Computed effects of single substitutions in a nanobody against a DUF1993 domain-containing protein

The target was a DUF1993 domain-containing protein from Alphaproteobacteria, of which the chain shown may be a single domain: MIENPNFDDVPISSIEHYLDQSGKLLEIVTQRPDAADLLAVQLAPDTFDTGFHLAVAIQFAARAVCIPGGATVPEIIEPYSITSLHALHREVLEALDNAPSIHWTSKVSHVAGNAHLTQTTADYVLRFAFPNMLFHLSQAYAGLRLSGLPIGKADFDGLHEY
The binder was a nanobody of 118 residues, which began as: QVKLEESGGGLVQAGGSLRLSCAASGRGLEFYSFGWFRQTPGKERELVAAISNDRGRTHYADSVKGRFTISRDNAKSTVYLQMNSLKPEDTAVYYCAAKRLFYEYPYWGPGTQVTVSS

Computed backbone of the complex, before any changes:
């Protein structure tokens, strides 16, 4: 019999999984001699670069898990460098380790652009925070692919095998 | 926050066996790799055995291969070190440690003494 996790834990473990995947992508960049150039890649002119997308994806993991219980979220520090991104990643891992238990029916009030939103914690995590984490991680992945890194879907999701 | 606590240390005669346990608590333990380290006075801590979160792959120091076995029971949140054919040079404080990904081990237990007498 396959042991099932507690359903209340599934959204959190999914976020932790992709936080690990962001760390693995960051490590691939770290091993490259052109790491700084890779972080500066933009998918289009005047858009955010790969470094921004990595930083925001990593921070959204903390926003998803920490904000509902009133815990603080590590700040993003510019400029985006290998050193600052690894520091942010470690800080977010620690923040998740220390985060309060989540009460899925409690309310979260937050701002998205100019929008002022109040959502249940479940809706905040599953409709807003986790999808935004994945959006930014996908944009970072795309920037790295555009740059010629030989990464595939397995490097993104850690589940596919080819 | 991950907390680790070792047990099972003690005094044993050469050629004997001991089983160390490391009780882990905290969130996301399934994402952690665990290691057993040992330290004798005047020396740096040395990695003795490690077990990954990825399918339980193991690694052993050459000095203990074939004698020590690391294992983990995720349902009990416990890591074990089975130590067989113990030698006096295995005498040390044994520490359980946990890490995530490629980062250094940030979490450590307080250690348990193993003493192997002739």
């Amino acid at each position: 019999m396959i042991e099932n996790p507690n359903f209340d834990d599934v959204p959190i473990s999914s976020i932790e999984h992709y936080l690990d995947q962001s760390g693995k992508l960051l490590e691939i960049v770290t091993q490259r001699p052109d790491a700084a150039d890779l972080l500066a890649v933009q998918l289009a002119p005047d858009t955010f670069d790969t470094g921004f997308h990595l930083a925001v994806a990593i921070q959204f993991a903390a926003r998803a898990v920490c904000i509902p219980g009133g815990a603080t979220v590590p700040e993003i520090i510019e400029p985006y460098s290998i050193t600052s991104l690894h520091a942010l990643h470690r800080e977010v891992l620690e923040a998740l380790d220390n985060a309060p238990s989540i009460h899925w029916t409690s309310k979260v009030s937050h701002v998205a652009g100019n929008a002022h939103l109040t959502q249940t914690t479940a809706d905040y995590v599953l409709r807003f925070a986790f999808p935004n984490m994945l959006f930014h991680l996908s944009q970072a992945y795309a920037g790295l692919r555009l740059s010629g890194l030989p990464i595939g879907k397995a490097d993104f999701d850690g589940l596919h095998e080819y | 926050q991950v907390k680790l606590e070792e047990s099972g240390g003690g005094l044993v005669q050469a050629g004997g066996s001991l089983r160390l346990s490391c009780a882990a608590s905290g969130r996301g333990l399934e994402f952690y790799s665990f290691g057993w380290f040992r330290q004798t006075p005047g020396k740096e801590r040395e990695l003795v055995a490690a077990i990954s979160n990825d399918r339980g792959r193991t690694h052993y120091a050459d000095s203990v291969k074939g004698r020590f076995t690391i294992s983990r029971d995720n349902a009990k949140s416990t890591v074990y070190l089975q130590m067989n054919s113990l030698k006096p040079e295995d005498t040390a404080v044994y520490y359980c440690a946990a890490k995530r990904l490629f980062y250094e081990y940030p979490y450590w237990g307080p250690g348990t003494q193993v003493t192997v007498s002739s």

Residues in both chains are numbered sequentially along the sequences shown, so the nanobody positions do not follow an antibody numbering scheme. The modelled site on the target was mostly helical. It included Ser13, Glu16, His17, Asp20, Lys24 and Glu27 from one stretch of sequence, His86, His89, Arg90, Leu93, Leu96 and Asp97 from another, and the loop residues Ala99, Pro100 and Ser101, with Glu161 near the chain's end. The surface was thus rich in acidic side chains, with histidines, two basic residues and a few nonpolar patches among them.

In the starting complex, the third binding loop of the nanobody (CDR3) supplied much of the contact. Arg100 formed salt bridges with target Glu16 and Asp20, Leu101 lay against Asp20 and Lys24, Phe102 against Glu27 and His86, and Tyr103 against His89, Arg90 and Leu93. Tyr107 hydrogen-bonded to Asp97. From the first loop (CDR1), Arg27 reached the backbone of Ala99 and Pro100, Phe31 covered Ser13, Glu16 and His17, and Tyr32 hydrogen-bonded to Asp97. Arg55 in the second loop (CDR2) paired with Glu161, and the backbone of framework residue Gln1 bonded to that of Asp97.

All structures and outcomes here were computed, not measured: each verdict on binding reflects how a structure prediction model rated the variant's interface. Every trial was compared with the reference, meaning the design carried forward at that point.

Trial 1 placed histidine in place of Phe31, the CDR1 residue whose ring rested on target Ser13, Glu16 and His17. The variant was less likely to bind, by the model, and the reference was kept. The new side chain had no reliably predicted position. Histidine is smaller and more polar than phenylalanine, which probably made it a poorer cover for this patch.

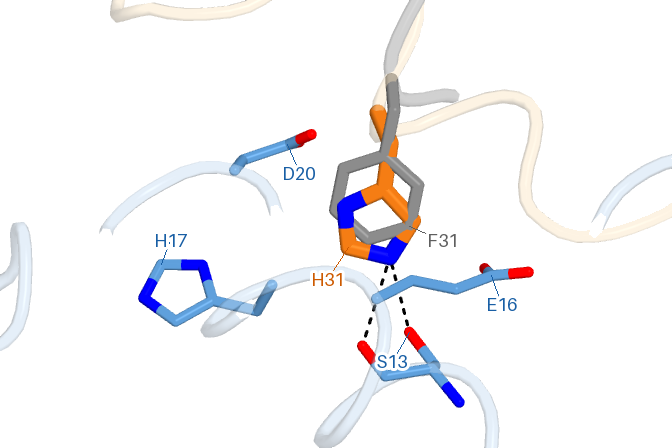
Close-up of histidine in place of Phe31, with the old side chain in gray, the new one in orange and target residues Ser13, Glu16, His17 and Asp20 in blue. In every panel, a dashed line is a polar contact in that particular model; the description keeps to bonds found in a majority of the models.

Trial 2 returned to the same position with glutamate in place of Phe31, again replacing the ring over Ser13, Glu16 and His17. The modelled interface deteriorated, and the reference stood. Glutamate could not be placed with confidence. Its negative charge was probably unwelcome beside the target's own Glu16.

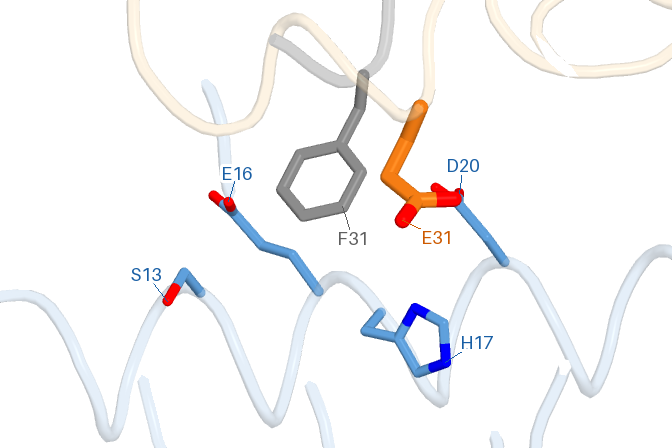
Close-up of glutamate in place of Phe31, with target residues Ser13, Glu16, His17 and Asp20.

Trial 3 moved to CDR3, with alanine in place of Tyr103. The tyrosine had hydrogen-bonded to target His86 and His89 and lain against His89, Arg90 and Leu93. The substitution was predicted to destabilize the complex and was not carried forward. Alanine's own placement was uncertain, but it has neither an aromatic ring nor a hydroxyl, so it could not have replaced those contacts.

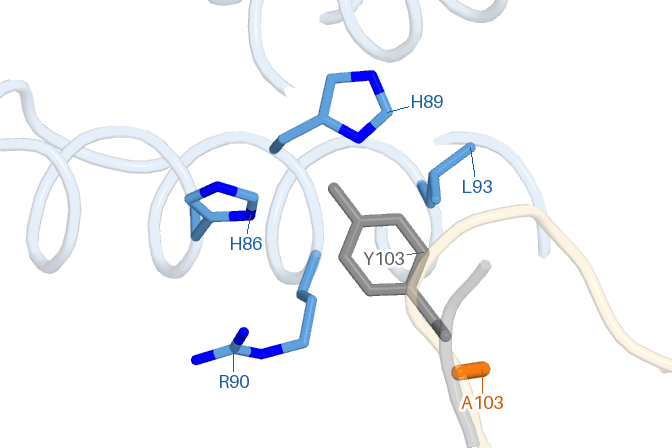
Close-up of alanine in place of Tyr103, with target residues His86, His89, Arg90 and Leu93.

Trial 4 put isoleucine in place of Phe31, keeping a nonpolar side chain over Ser13, Glu16 and His17 but removing the ring. This too was predicted to be damaging, and the reference did not change. No dependable position emerged for isoleucine. Greasiness alone was apparently not enough here; the flat aromatic ring seemed to matter.

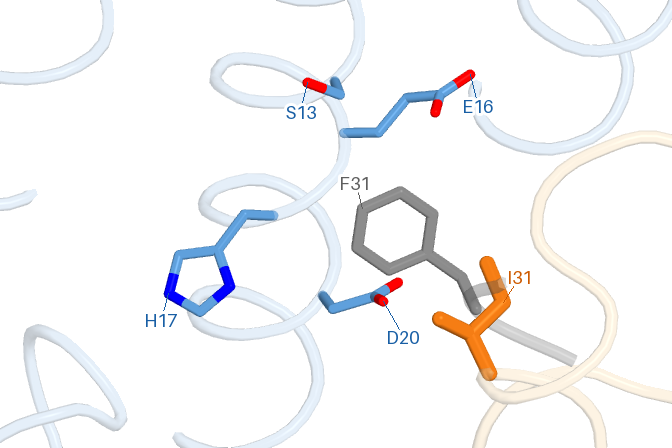
Close-up of isoleucine in place of Phe31, with target residues Ser13, Glu16, His17 and Asp20.

Trial 5 tested threonine in place of Arg100. This CDR3 arginine made salt bridges with target Glu16 and Asp20, hydrogen-bonded to the backbone of Glu16, and also lay against Leu93. By the model, the variant was less likely to bind, and the reference was retained. Threonine's pose was not trustworthy. It is short and uncharged, so the likely cost was the loss of both ionic pairings.

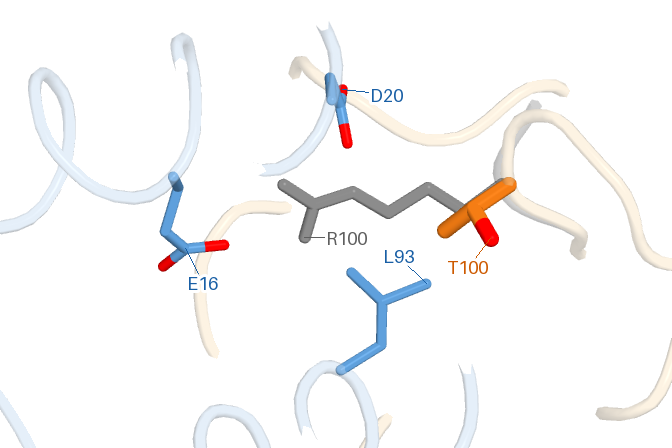
Close-up of threonine in place of Arg100, laid onto the earlier design's pose, with target residues Glu16, Asp20 and Leu93.

Trial 6 kept bulk at that position but not charge, with tryptophan in place of Arg100 and the same contacts to Glu16, Asp20 and Leu93 at stake. The modelled interface was again worse, and the substitution was dropped. The tryptophan had no well-defined location. Together with the threonine result, this suggests that positive charge was what the two target acids required.

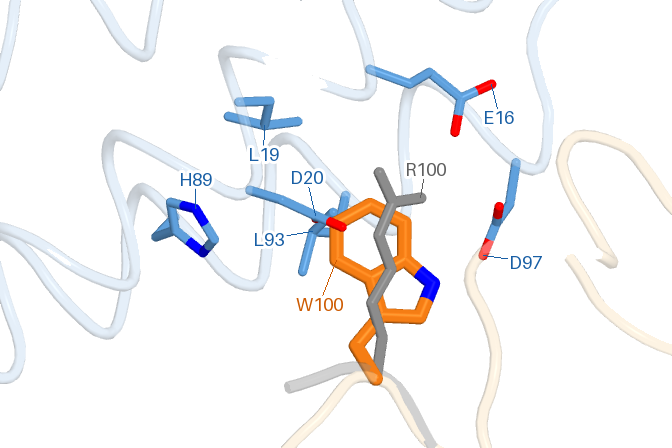
Close-up of tryptophan in place of Arg100, laid onto the earlier design's pose, with target residues Glu16, Leu19, Asp20, His89, Leu93 and Asp97.

Trial 7 introduced tryptophan in place of Phe31, an aromatic-for-aromatic exchange over Ser13, Glu16 and His17. It was predicted to weaken the complex, and phenylalanine stayed in the reference. The model was unsure where the larger side chain would sit. Since aromaticity was preserved, the extra size is the likeliest problem.

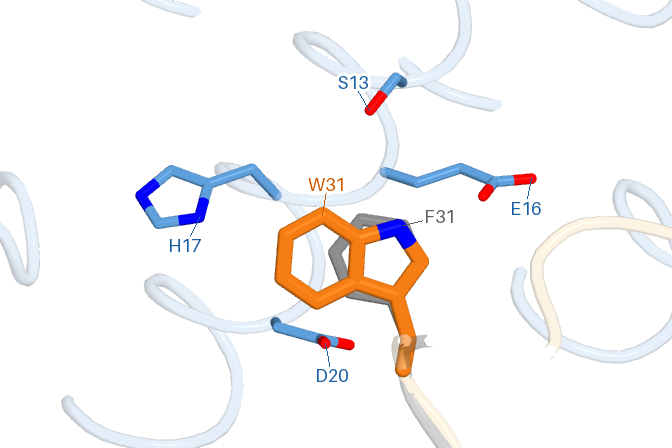
Close-up of tryptophan in place of Phe31, with target residues Ser13, Glu16, His17 and Asp20.

Trial 8 placed proline in place of Glu104, a CDR3 residue next to Tyr103 that had no lasting contact with the target. The substitution was predicted to be advantageous, and the variant became the new reference. Proline made no steady contact either, so the contacts do not explain the gain. Proline does restrict the backbone, and a stiffer loop is one possibility.

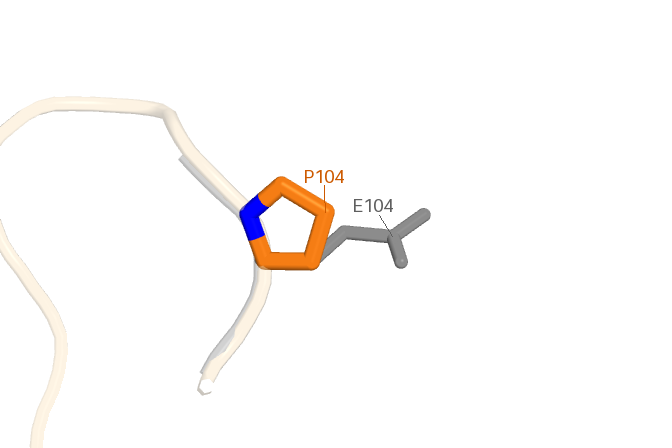
Close-up of proline in place of Glu104, with no target residue close enough to be drawn.

Trial 9 added aspartate in place of Ser33, a CDR1 residue that also lacked a steady partner on the target. The new variant was more likely to bind, by the model, and it replaced the reference. Aspartate likewise gained no direct contact, and the cause of the improvement remains unclear.

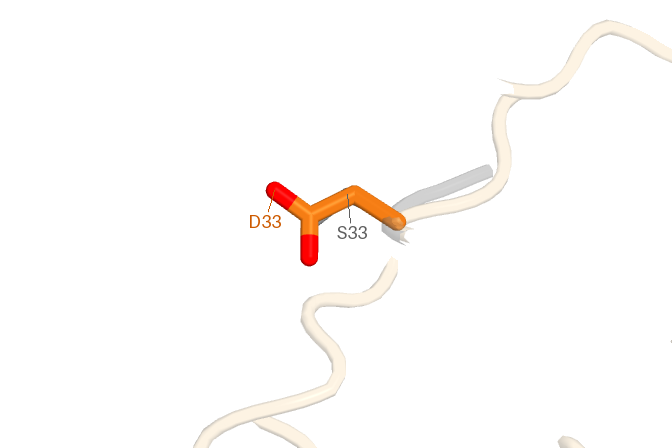
Close-up of aspartate in place of Ser33, with no target residue close enough to be drawn.

Trial 10 put glycine in place of Arg27. In the reference of that moment, this CDR1 arginine hydrogen-bonded to the backbone of target Leu96 and Ala99. The predicted effect was strongly destabilizing, and the arginine was kept. Glycine has no side chain with which to reach the target, and none of the former contacts survived, which plausibly accounts for the loss.

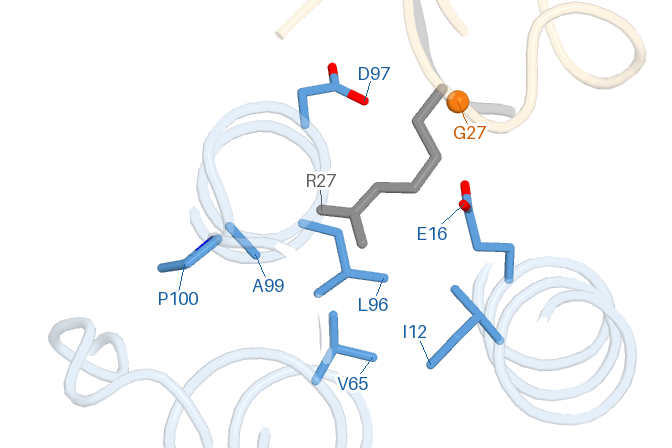
Close-up of glycine in place of Arg27, with target residues Ile12, Glu16, Val65, Leu96, Asp97, Ala99 and Pro100.

Trial 11 tried arginine in place of Tyr32, the CDR1 residue hydrogen-bonded to target Asp97. The modelled interface improved, and this variant was carried forward. Arg32 formed a salt bridge with Asp97. Nearby, Arg27 came to rest on Glu16 but lost its hydrogen bond to the backbone of Ala99, while Tyr107 now also lay against Asp97. Matching the target's negative charge with a positive one is the probable benefit.

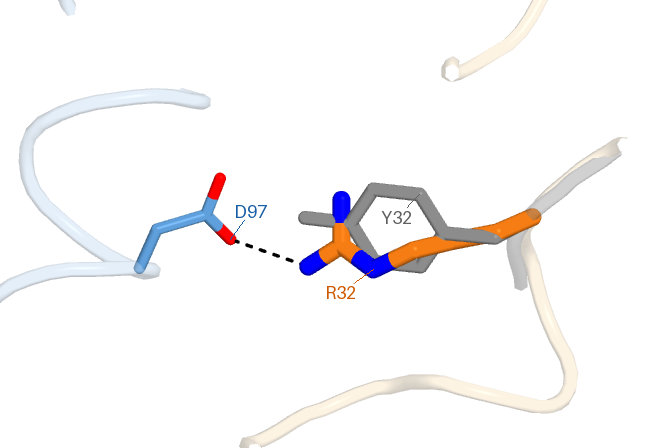
Close-up of arginine in place of Tyr32, with target residue Asp97.

Trial 12 substituted alanine in place of Pro106, a CDR3 residue without a steady target contact. It was predicted to stabilize the complex and became the reference. Alanine touched nothing on the target, and Tyr103 even lost its hydrogen bond to His86, so the contacts offer no explanation for the gain.

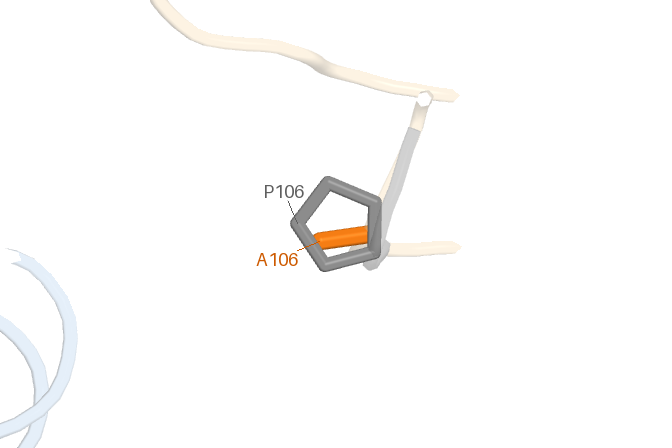
Close-up of alanine in place of Pro106, with no target residue close enough to be drawn.

Trial 13 revisited Tyr103, now with aspartate in its place. The tyrosine still hydrogen-bonded to His89 and lay against His89, Arg90 and Leu93. The model judged the variant much less likely to bind, and the reference was unchanged. Aspartate's position was poorly determined. A negative charge near Arg90 might have seemed helpful, but it evidently did not make up for the missing aromatic ring.

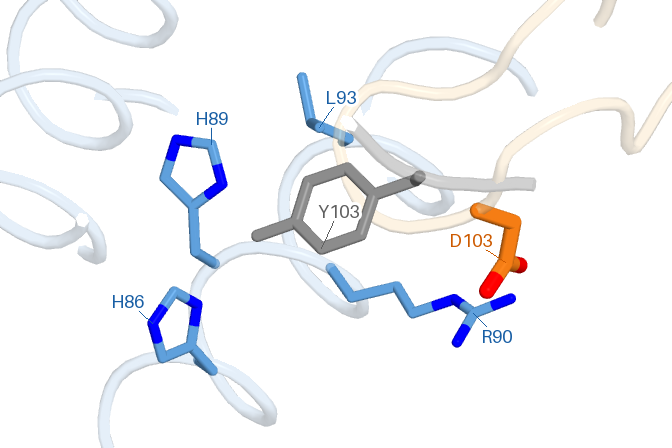
Close-up of aspartate in place of Tyr103, laid onto the earlier design's pose, with target residues His86, His89, Arg90 and Leu93.

Trial 14 placed leucine in place of Tyr107, the CDR3 residue hydrogen-bonded to target Asp97. The substitution was predicted to be unfavorable and was set aside. Leucine kept no steady contact with the target. Its side chain cannot form hydrogen bonds, a likely handicap opposite an acid.

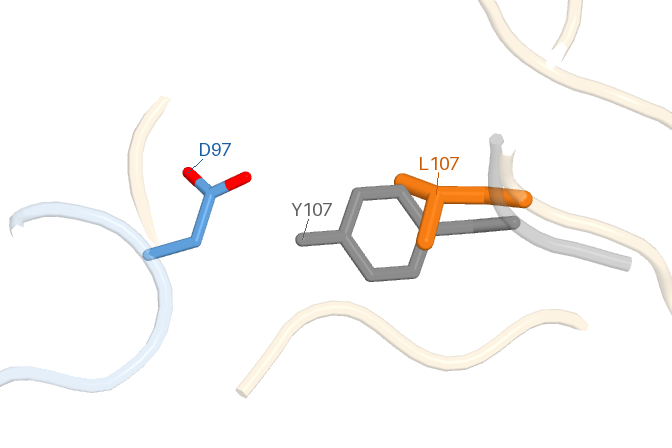
Close-up of leucine in place of Tyr107, with target residue Asp97.

Trial 15 put tryptophan in place of Leu101, which lay against target Asp20 and Lys24 from CDR3. The modelled interface deteriorated sharply, and leucine remained. The tryptophan could not be positioned with confidence; its much greater bulk was probably hard to fit in the space leucine had filled.

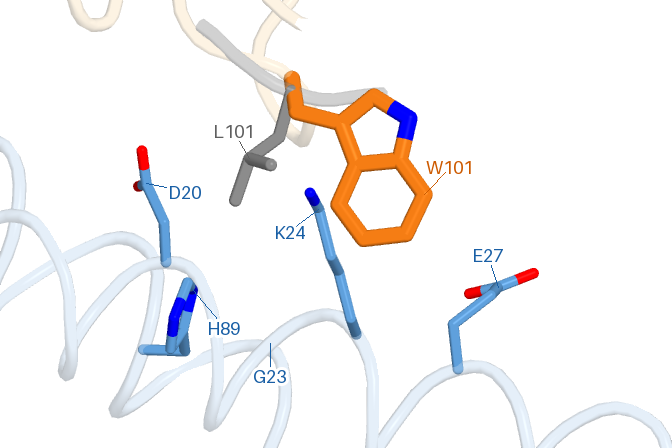
Close-up of tryptophan in place of Leu101, with target residues Asp20, Gly23, Lys24, Glu27 and His89.

The best design overall was therefore the reference left by trial 12, with Arg32, Asp33, Pro104 and Ala106. It was predicted to bind far better than the starting nanobody, though the model's confidence in its interface was only moderate. Its sequence was: QVKLEESGGGLVQAGGSLRLSCAASGRGLEFRDFGWFRQTPGKERELVAAISNDRGRTHYADSVKGRFTISRDNAKSTVYLQMNSLKPEDTAVYYCAAKRLFYPYAYWGPGTQVTVSS

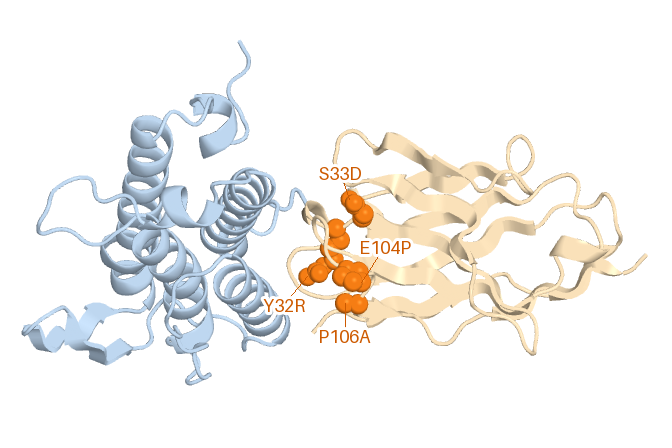
The whole final complex, with the target in pale blue, the binder in pale orange and the side chains that differ from the start as orange spheres.

Taken together, the predictions favor a binder that answers this target's acidic surface with well-placed positive charge. Arginine at position 100 suited Glu16 and Asp20, and neither a small polar residue nor a large aromatic one replaced it. Arginine at 32 was preferred to tyrosine opposite Asp97, and arginine at 27 appeared important for reaching the backbone around Leu96 and Ala99, although only glycine was tested there. Position 31 favored phenylalanine over smaller, charged, non-aromatic and larger alternatives. Position 103 favored tyrosine, with its ring against His89, Arg90 and Leu93. Tyrosine at 107 and leucine at 101 were each preferred to the single alternative tried. Arg55, Phe102 and Gln1 also made contacts in the final model, but they were never varied, so their importance is untested.

The predictions advise against acidic side chains at positions 31 and 103, against losing the charge at position 100, and against tryptophan at positions 31, 100 and 101. They also favor aspartate at 33, proline at 104 and alanine at 106, none of which touched the target steadily. Residues beside the interface may therefore be worth varying too, even when the contacts cannot say why they help.